# Fitting a helical minibinder to an ArsR-family regulator

How can a small protein cover oily side chains when charged and polar groups lie right beside them? Burying nonpolar surface is generally favorable, but stripping water from a polar group costs energy unless it finds a new partner. A mostly helical site on the target, an ArsR-family transcriptional regulator from Methanosarcinaceae, poses this problem to a 78-residue minibinder. All structures here are modeled, and the effects on binding are estimates untested by experiment.

Target sequence: MYPIELANPKITGKWEDFFKVLSDETRLRILMLLNQRELCVCEICQILDLPQPKVSRHLAKMRDLDIVRGKKEDQWVFYYLNIADPLFKGIIQQMAENSQHHPLVCKDMEQLAEKESSGTMCARIKDKIGENS

Starting binder: GEEELEKVIRELARLLFENAKSFSQTYIYGKLIAAFLKHVKKDGNAFKKLKELVEKGDVKEIIKYLIKIKRKIEEEDQ

Structure prediction before any mutation:
């Protein structure tokens, strides 16, 4: 017996995929970093201390769902959050508030700050662009 | 229709994630909702029950129900 609202299984599949993104700790860590600023793959790998193939697979999944996008700038691809859905946007903000004392997320934010202060970030074309992260 | 499903899922997510107190709860709630959406493809009455619980707004009962559904799926796969 089917509920009226579930006659189209493709619709429930779309929402299932969305919530699967939120069910993986590594993807959540990536989302918390990108909530702070745009980052290239190598920066994400260094901050999370994870191999690039693993990070790239997670980024590809989120890119397929249009949650993140990449923009090419010189030799680098910079990833950023592309969240239009108000529900998803609210969830991301709630996660950021709930994670401010989480040890793993705090360590990730500390590593980001160290890279920013030590000048080991990937070079950007514009030294004074309006993209503040 | 699609509109009713979307309304219920949006309210479900709002209730759970607004009540998440930790990074781990966000992760767990994502798992529970994803598992439910997979299950509901096979059991249309599950959506009706979820809708009733969401309308009441009782987060504890919603979580309890989603855990029950997840366990039911695991038992059927045995």
């Amino acid at each position: 017996m089917y509920p009226i609202e579930l006659a189209n299984p493709k619709i429930t599949g779309k929402w299932e995929d969305f919530f699967k993104v939120l069910s993986d700790e590594t993807r959540l860590r990536i989302l918390m970093l990108l909530n702070q600023r745009e980052l290239c793959v190598c920066e994400i790998c260094q901050i999370l201390d994870l191999p690039q193939p693993k990070v790239s697979r997670h980024l590809a999944k989120m890119r397929d769902l249009d949650i993140v996008r990449g923009k090419k700038e010189d030799q680098w691809v910079f990833y950023y959050l592309n969240i239009a859905d108000p529900l998803f946007k609210g969830i991301i903000q709630q996660m950021a508030e709930n994670s401010q004392h989480h040890p793993l997320v705090c360590k990730d934010m500390e590593q980001l700050a160290e890279k920013e202060s030590s000048g080991t970030m990937c070079a950007r074309i514009k030294d004074k662009i309006g993209e503040n992260s | 229709g699609e509109e009713e499903l979307e309304k219920v899922i949006r309210e479900l997510a709002r209730l759970l994630f607004e009540n998440a107190k930790s990074f781990s709860q966000t992760y767990i709630y994502g798992k529970l909702i994803a598992a439910f959406l997979k299950h509901v493809k096979k059991d249309g009455n599950a959506f009706k029950k979820l809708k009733e619980l969401v309308e009441k707004g009782d987060v504890k009962e919603i979580i309890k129900y989603l855990i029950k559904i997840k366990r039911k799926i695991e038992e059927e796969d045995q």

Each round edits the parent, meaning the best design so far, and is judged against it.

## The first helix

Round 1. What does E2Q do at the tip of the binder's first helix?

Prediction: The edit is harmless in silico, with no gain, so the parent stays. Glutamine rests against target Ile11 just as glutamate does, suggesting that this contact does not need the charge.

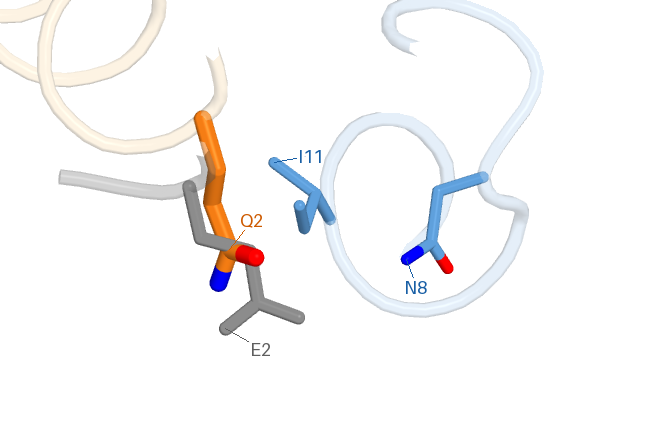
E2Q near target Asn8 and Ile11, with the old side chain gray, the new one orange and target residues blue. Throughout, dashed lines are the polar contacts of just the one model drawn; the text goes by what most predictions agree on, which may be fewer bonds.

Round 2. How does A13S, adding a hydroxyl midway along that helix, fare?

Prediction: Predicted affinity rises, and this design becomes the parent. Binder Ala13 touches target Phe19 and Leu87, whereas serine touches Ile91. Binder Arg10 loses its salt bridge to target Asp85, and binder Phe17 leaves target Leu22. The helix may settle differently, but these contacts do not explain the gain.

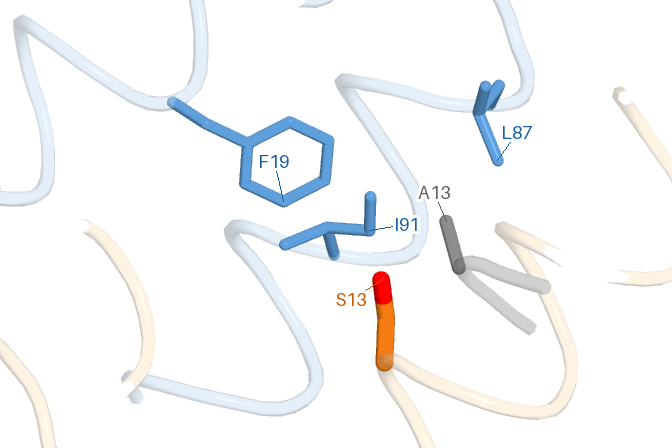
A13S with target Phe19, Leu87 and Ile91.

Round 3. What follows from E6Q, which removes a charge from the first helix?

Prediction: It is predicted to destabilize the complex and is dropped. Both side chains lie against target Trp15, while binder Glu2 loses a contact with target Asn8. So small a difference leaves the cause unclear.

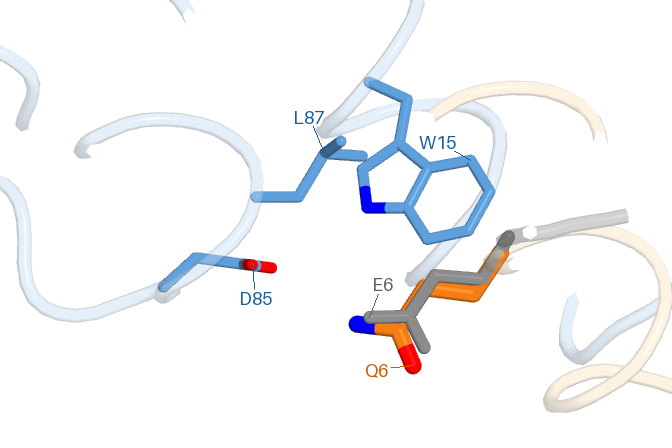
E6Q with target Trp15, Asp85 and Leu87.

## The second helix

Round 4. How does F23R, near the start of the second helix, compare with the parent?

Prediction: It underperforms in silico and is set aside. Binder Phe23 nestles among target Glu25, Leu28, Arg29, Ser99, His102, Leu104 and Val105. Arginine forms a salt bridge with Glu25 but otherwise touches only Leu104, and binder Phe17, Ala34 and Lys38 also lose contacts. An ion pair apparently cannot replace the ring's broad packing.

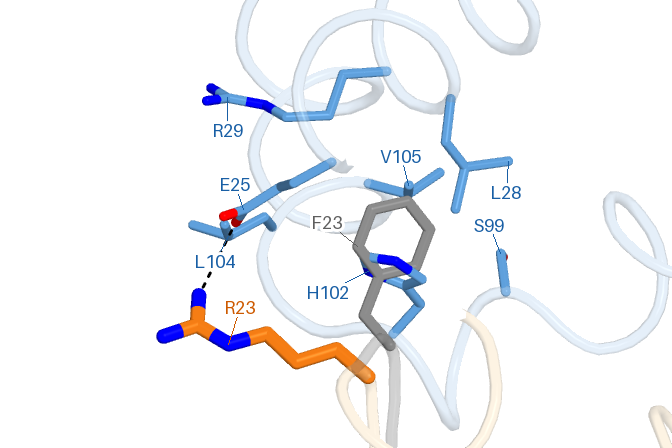
F23R with target Glu25, Leu28, His102, Leu104 and Val105.

Round 5. What happens with A34G/F47L, which trims the second and third helices?

Prediction: The pair is predicted to be harmful, so the parent stands. Binder Ala34 sits against target Phe19 and Lys20, while glycine only grazes Glu16 and Phe19. Neither residue at binder position 47 consistently reaches the target. Losing the methyl group could weaken both packing and the helix, though F47L might also affect the fold.

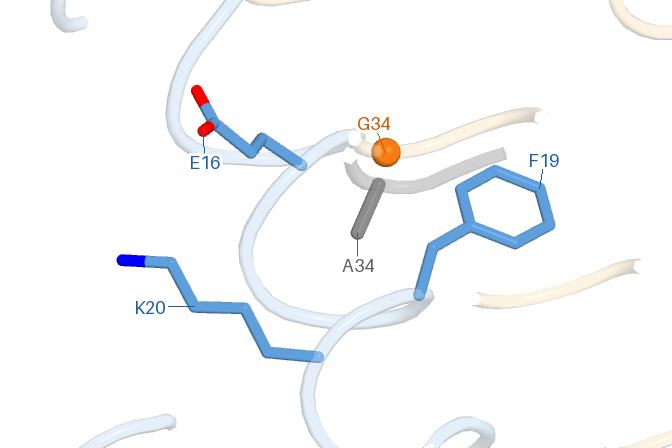
A34G with target Glu16, Phe19 and Lys20.

Round 6. What is the effect of F23Y, which adds a hydroxyl to the ring?

Prediction: Predicted affinity falls sharply, and the edit is discarded. Tyrosine keeps most of phenylalanine's neighbors and reaches target Met32, but leaves Ser99 and His102. Its hydroxyl makes no hydrogen bond to the target, so a plausible cost is burying an unpaired polar group.

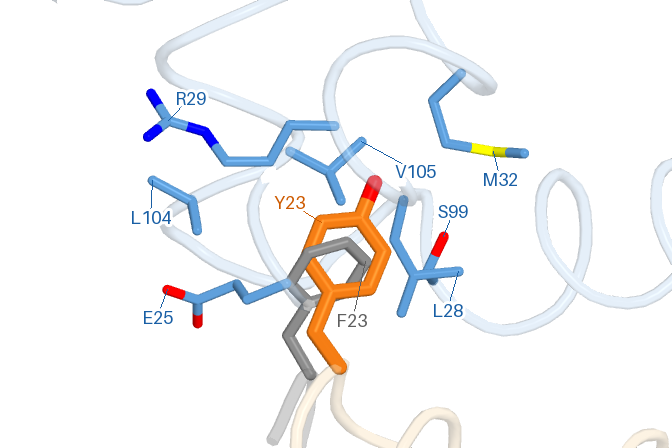
F23Y with target Leu28, Met32, Ser99, Leu104 and Val105.

## Around target Trp15 and Phe19

Round 7. What does F17L do late in the binder's first helix?

Prediction: It is predicted to destabilize the complex severely and is not kept. Binder Phe17 contacts target Phe19, Ile91, Gln94 and Met95, with a backbone hydrogen bond to Asn98. Leucine retains only Gln94. Being hydrophobic seems insufficient without the ring's reach and flat shape.

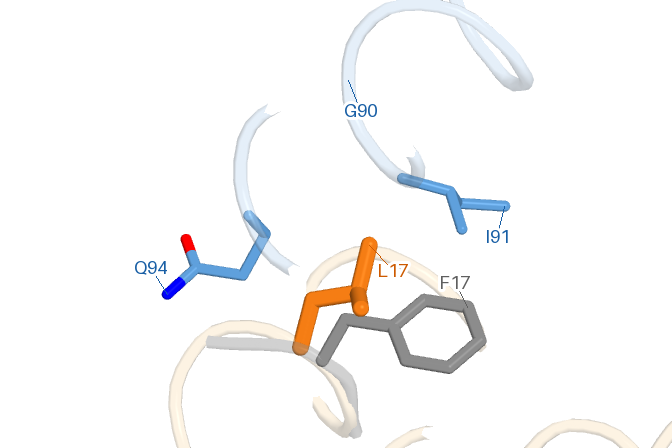
F17L with target Gly90, Ile91 and Gln94, the old binder overlaid on the new pose.

Round 8. How does L5Y/F17I, two edits in the first helix, fare?

Prediction: It underperforms badly in silico, leaving the parent in place. Isoleucine at binder position 17, like leucine, touches only target Gln94. Binder Leu5 lies against target Trp15, but tyrosine finds no lasting contact. Loss of the Phe17 ring is a likely cause, although L5Y may contribute.

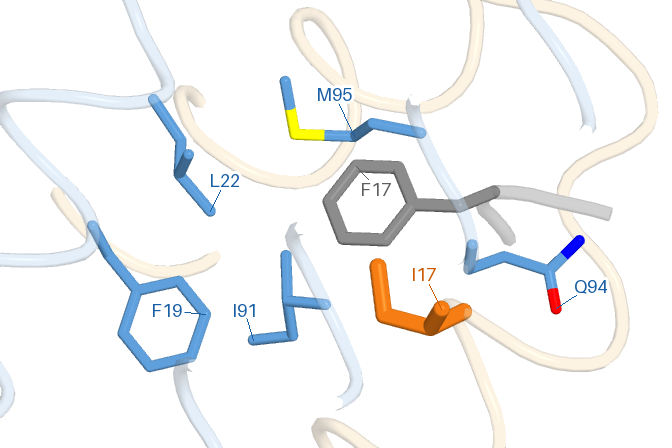
F17I with target Phe19, Ile91, Gln94 and Met95.

Round 9. What comes of I9Y/A34N, which enlarges a residue in each of the first two helices?

Prediction: Predicted affinity falls, and neither edit is retained. Binder position 9 keeps target Trp15 but loses Phe19, while position 34 keeps Phe19 but loses Lys20. The binder shifts: its Glu6 gains a salt bridge to target Lys14 and a hydrogen bond to Trp15, but its Arg10 approaches the like-charged Lys14, and its Leu5, Ser13 and Phe17 lose contacts. Either larger residue might be displacing it.

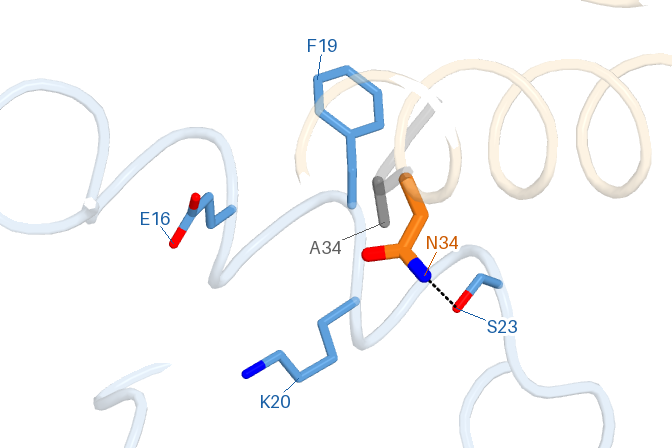
A34N with target Glu16, Phe19, Lys20 and Ser23.

Round 10. What about K31H/A34K, one turn apart in the second helix?

Prediction: The combination is predicted to be harmful and is dropped. Histidine keeps lysine's contact with target Ser23 and adds a hydrogen bond to its backbone. Binder Lys34 touches target Lys20 but loses Phe19. The binder again shifts, regaining the salt bridge to target Asp85 while giving up packing on Ile91 and Met95. Alanine may fit position 34 best, but no round edits it alone.

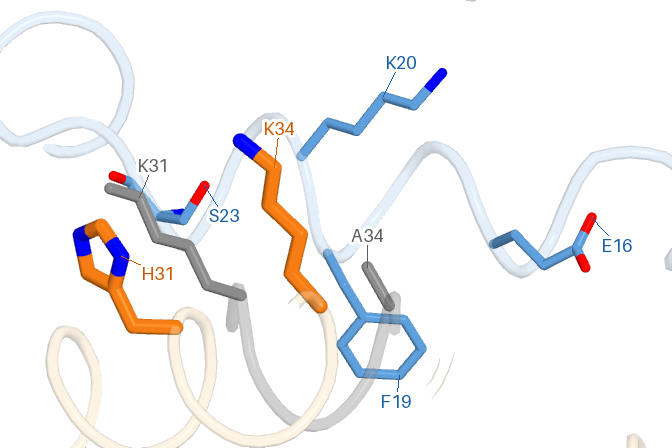
K31H/A34K with target Glu16, Phe19, Lys20 and Ser23.

Round 11. How does E6Y, placing a ring in the first helix, compare?

Prediction: The parent outperforms it in silico and remains. Tyrosine keeps target Trp15 and adds Leu87, and binder Phe23 gains a backbone hydrogen bond to target His102. These added contacts do not account for the decline.

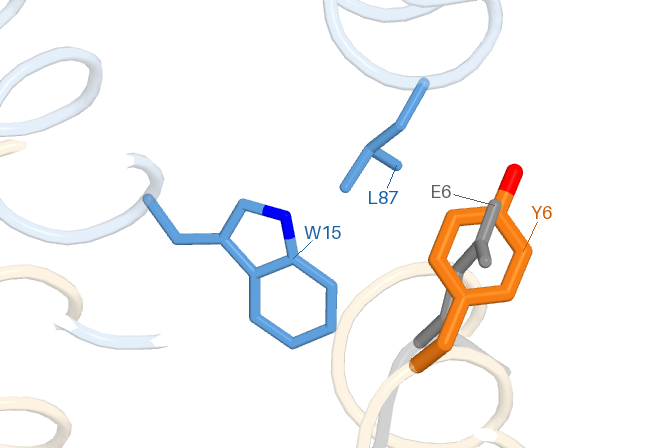
E6Y with target Trp15 and Leu87.

Round 12. What follows from F17R, which exchanges a ring for a positive charge?

Prediction: Predicted affinity falls steeply, and the edit is rejected. The model cannot place the binder reliably, so no new contacts can be described. Arginine is probably ill suited to target Phe19, Ile91 and Met95, which the parent's ring covers.

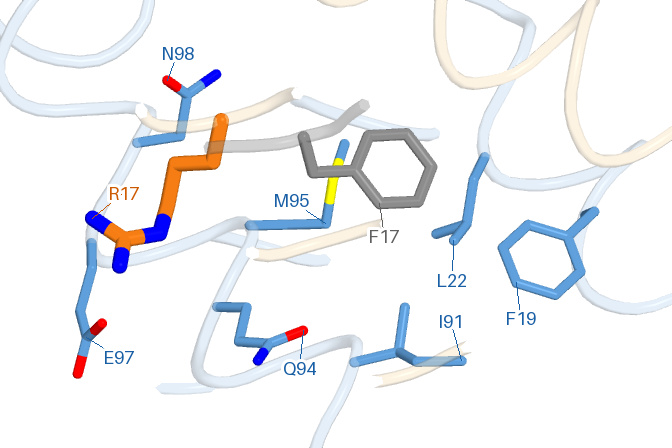
F17R with target Phe19, Ile91, Met95 and Asn98.

Round 13. What does L5Y/S13F, adding two rings to the first helix, do?

Prediction: It is predicted to destabilize the complex strongly, so the parent stays. Binder Tyr5 keeps target Trp15, adds Leu6, Ile11 and Thr12, and hydrogen-bonds to the Leu6 backbone. Binder Phe13 extends from target Ile91 to Trp15, Phe19 and Leu87. Only contacts with target Asn8 and Leu28 are lost elsewhere. Crowding is possible, but the contacts do not explain the size of the drop or single out either edit.

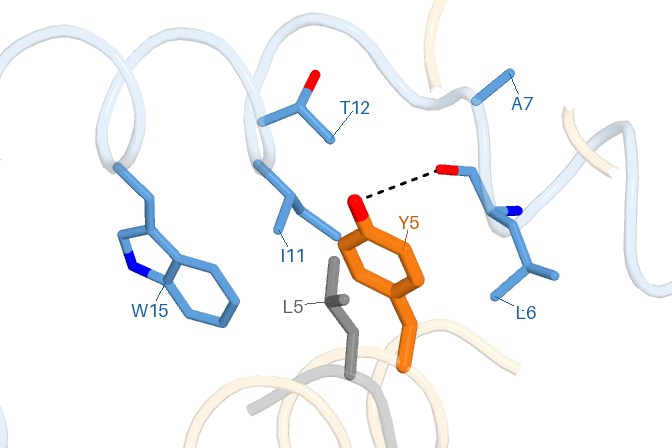
L5Y with target Leu6, Ile11, Thr12 and Trp15.

## Along the two-helix face

Round 14. How does E6R/F23W, a charge reversal plus a larger ring, fare?

Prediction: Together the edits are predicted to be harmless but no better, and they are not carried forward. Binder Arg6 keeps target Trp15 and forms a salt bridge with Asp85. Binder Trp23 retains most of phenylalanine's contacts, including target Ser99 and His102, adding Met32 and losing Arg29 and Leu104. This largely nonpolar ring may fit acceptably, or the edits may offset each other.

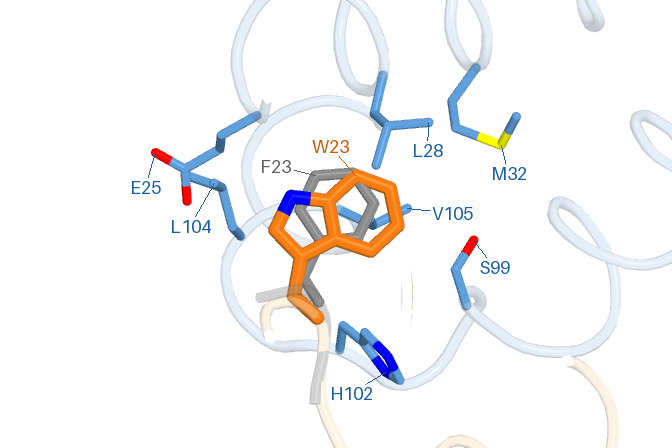
F23W with target Leu28, Met32, Ser99, His102 and Val105.

Round 15. What is the effect of E18T/T26M, on either side of the loop joining the first two helices?

Prediction: The pair is predicted to stabilize the complex and becomes the parent. Binder position 18 trades packing on target Gln94 for a backbone hydrogen bond to Asn98. Binder Met26 keeps threonine's contact with target Met95, leaves Leu28, and reaches Asn98 and Ser99. Its long, flexible side chain may follow this helix more closely, though either edit could supply the gain.

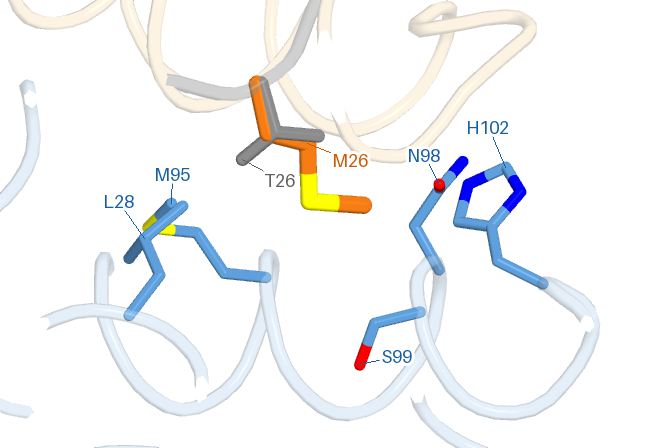
T26M with target Leu28, Met95, Asn98 and Ser99.

Round 16. What happens with Y27V/G30A, shrinking one second-helix residue and enlarging another?

Prediction: Predicted affinity rises, and both edits enter the parent. Valine keeps tyrosine's contacts with target Ser23, Asp24 and Glu25, losing Leu28. Where glycine merely brushes target Phe19 and Ser23, alanine sits against Leu22 and Ser23. Binder Phe23 gains target Met32, and binder Arg14 gains a backbone hydrogen bond to target Gln94, while those from binder residues 17 and 18 to target Asn98 disappear. The methyl may fill a gap and steady the helix, but its share cannot be separated from valine's.

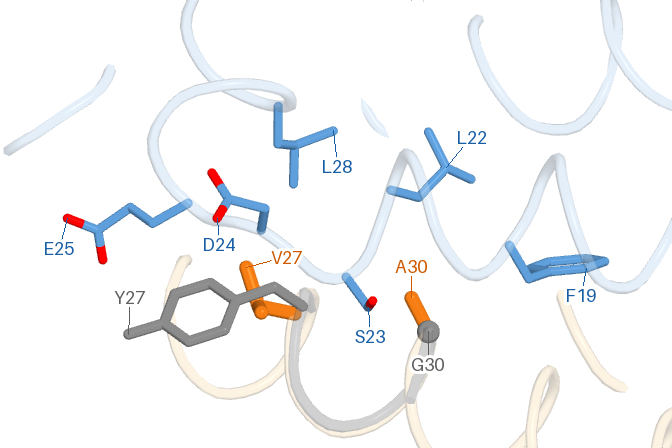
Y27V/G30A with target Leu22, Ser23, Asp24, Glu25 and Leu28.

Round 17. What does E2H/K41R do at the edge of the interface?

Prediction: Predicted affinity is about unchanged, so the parent is retained. Binder His2 keeps target Ile11 and adds Trp15. Arginine preserves lysine's contact with target Thr12 and salt bridge to Glu16, adding Pro9. These peripheral positions seem tolerant, at least with the positive charge at 41 conserved.

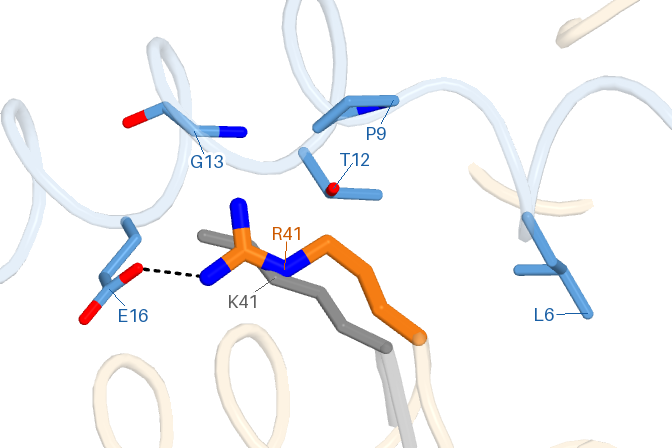
K41R with target Pro9, Thr12 and Glu16.

## What this target asks of a binder

The best design is that of round 16, carrying A13S/E18T/T26M/Y27V/G30A. It far outperforms the start in silico, and its interface is modeled with confidence.

Final binder: GEEELEKVIRELSRLLFTNAKSFSQMVIYAKLIAAFLKHVKKDGNAFKKLKELVEKGDVKEIIKYLIKIKRKIEEEDQ

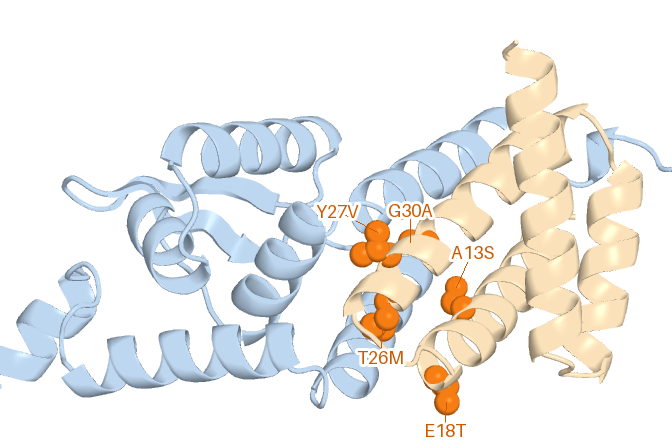
The whole final complex, target pale blue and binder pale orange, with side chains that differ from the start as orange spheres.

The predictions favor two aromatic anchors on the binder: Phe17 against target Phe19 and Met95, and Phe23 among target Leu28, Met32, His102, Leu104 and Val105. They disfavor aliphatic or charged replacements at 17, and tyrosine or arginine at 23. Tryptophan at 23 holds level in the one pairing tried.

Around these anchors, the favored binder has a small serine at 13, a flexible Met26 along target Met95, and compact Val27, Ala30 and Ala34 facing the stretch from target Phe19 to Glu25. Evidence for the last four, as for Thr18, comes from paired edits. Binder Leu5, Ile9 and Leu37 cover target Trp15, and a positive residue at binder position 41 pairs with target Glu16.

Binder position 2 appears permissive, while position 6 does better with glutamate than with glutamine or tyrosine. Overall, the predictions favor preserving the anchors' fit, and warn against trading it for a salt bridge or adding bulk to the first helix merely to touch more of the target.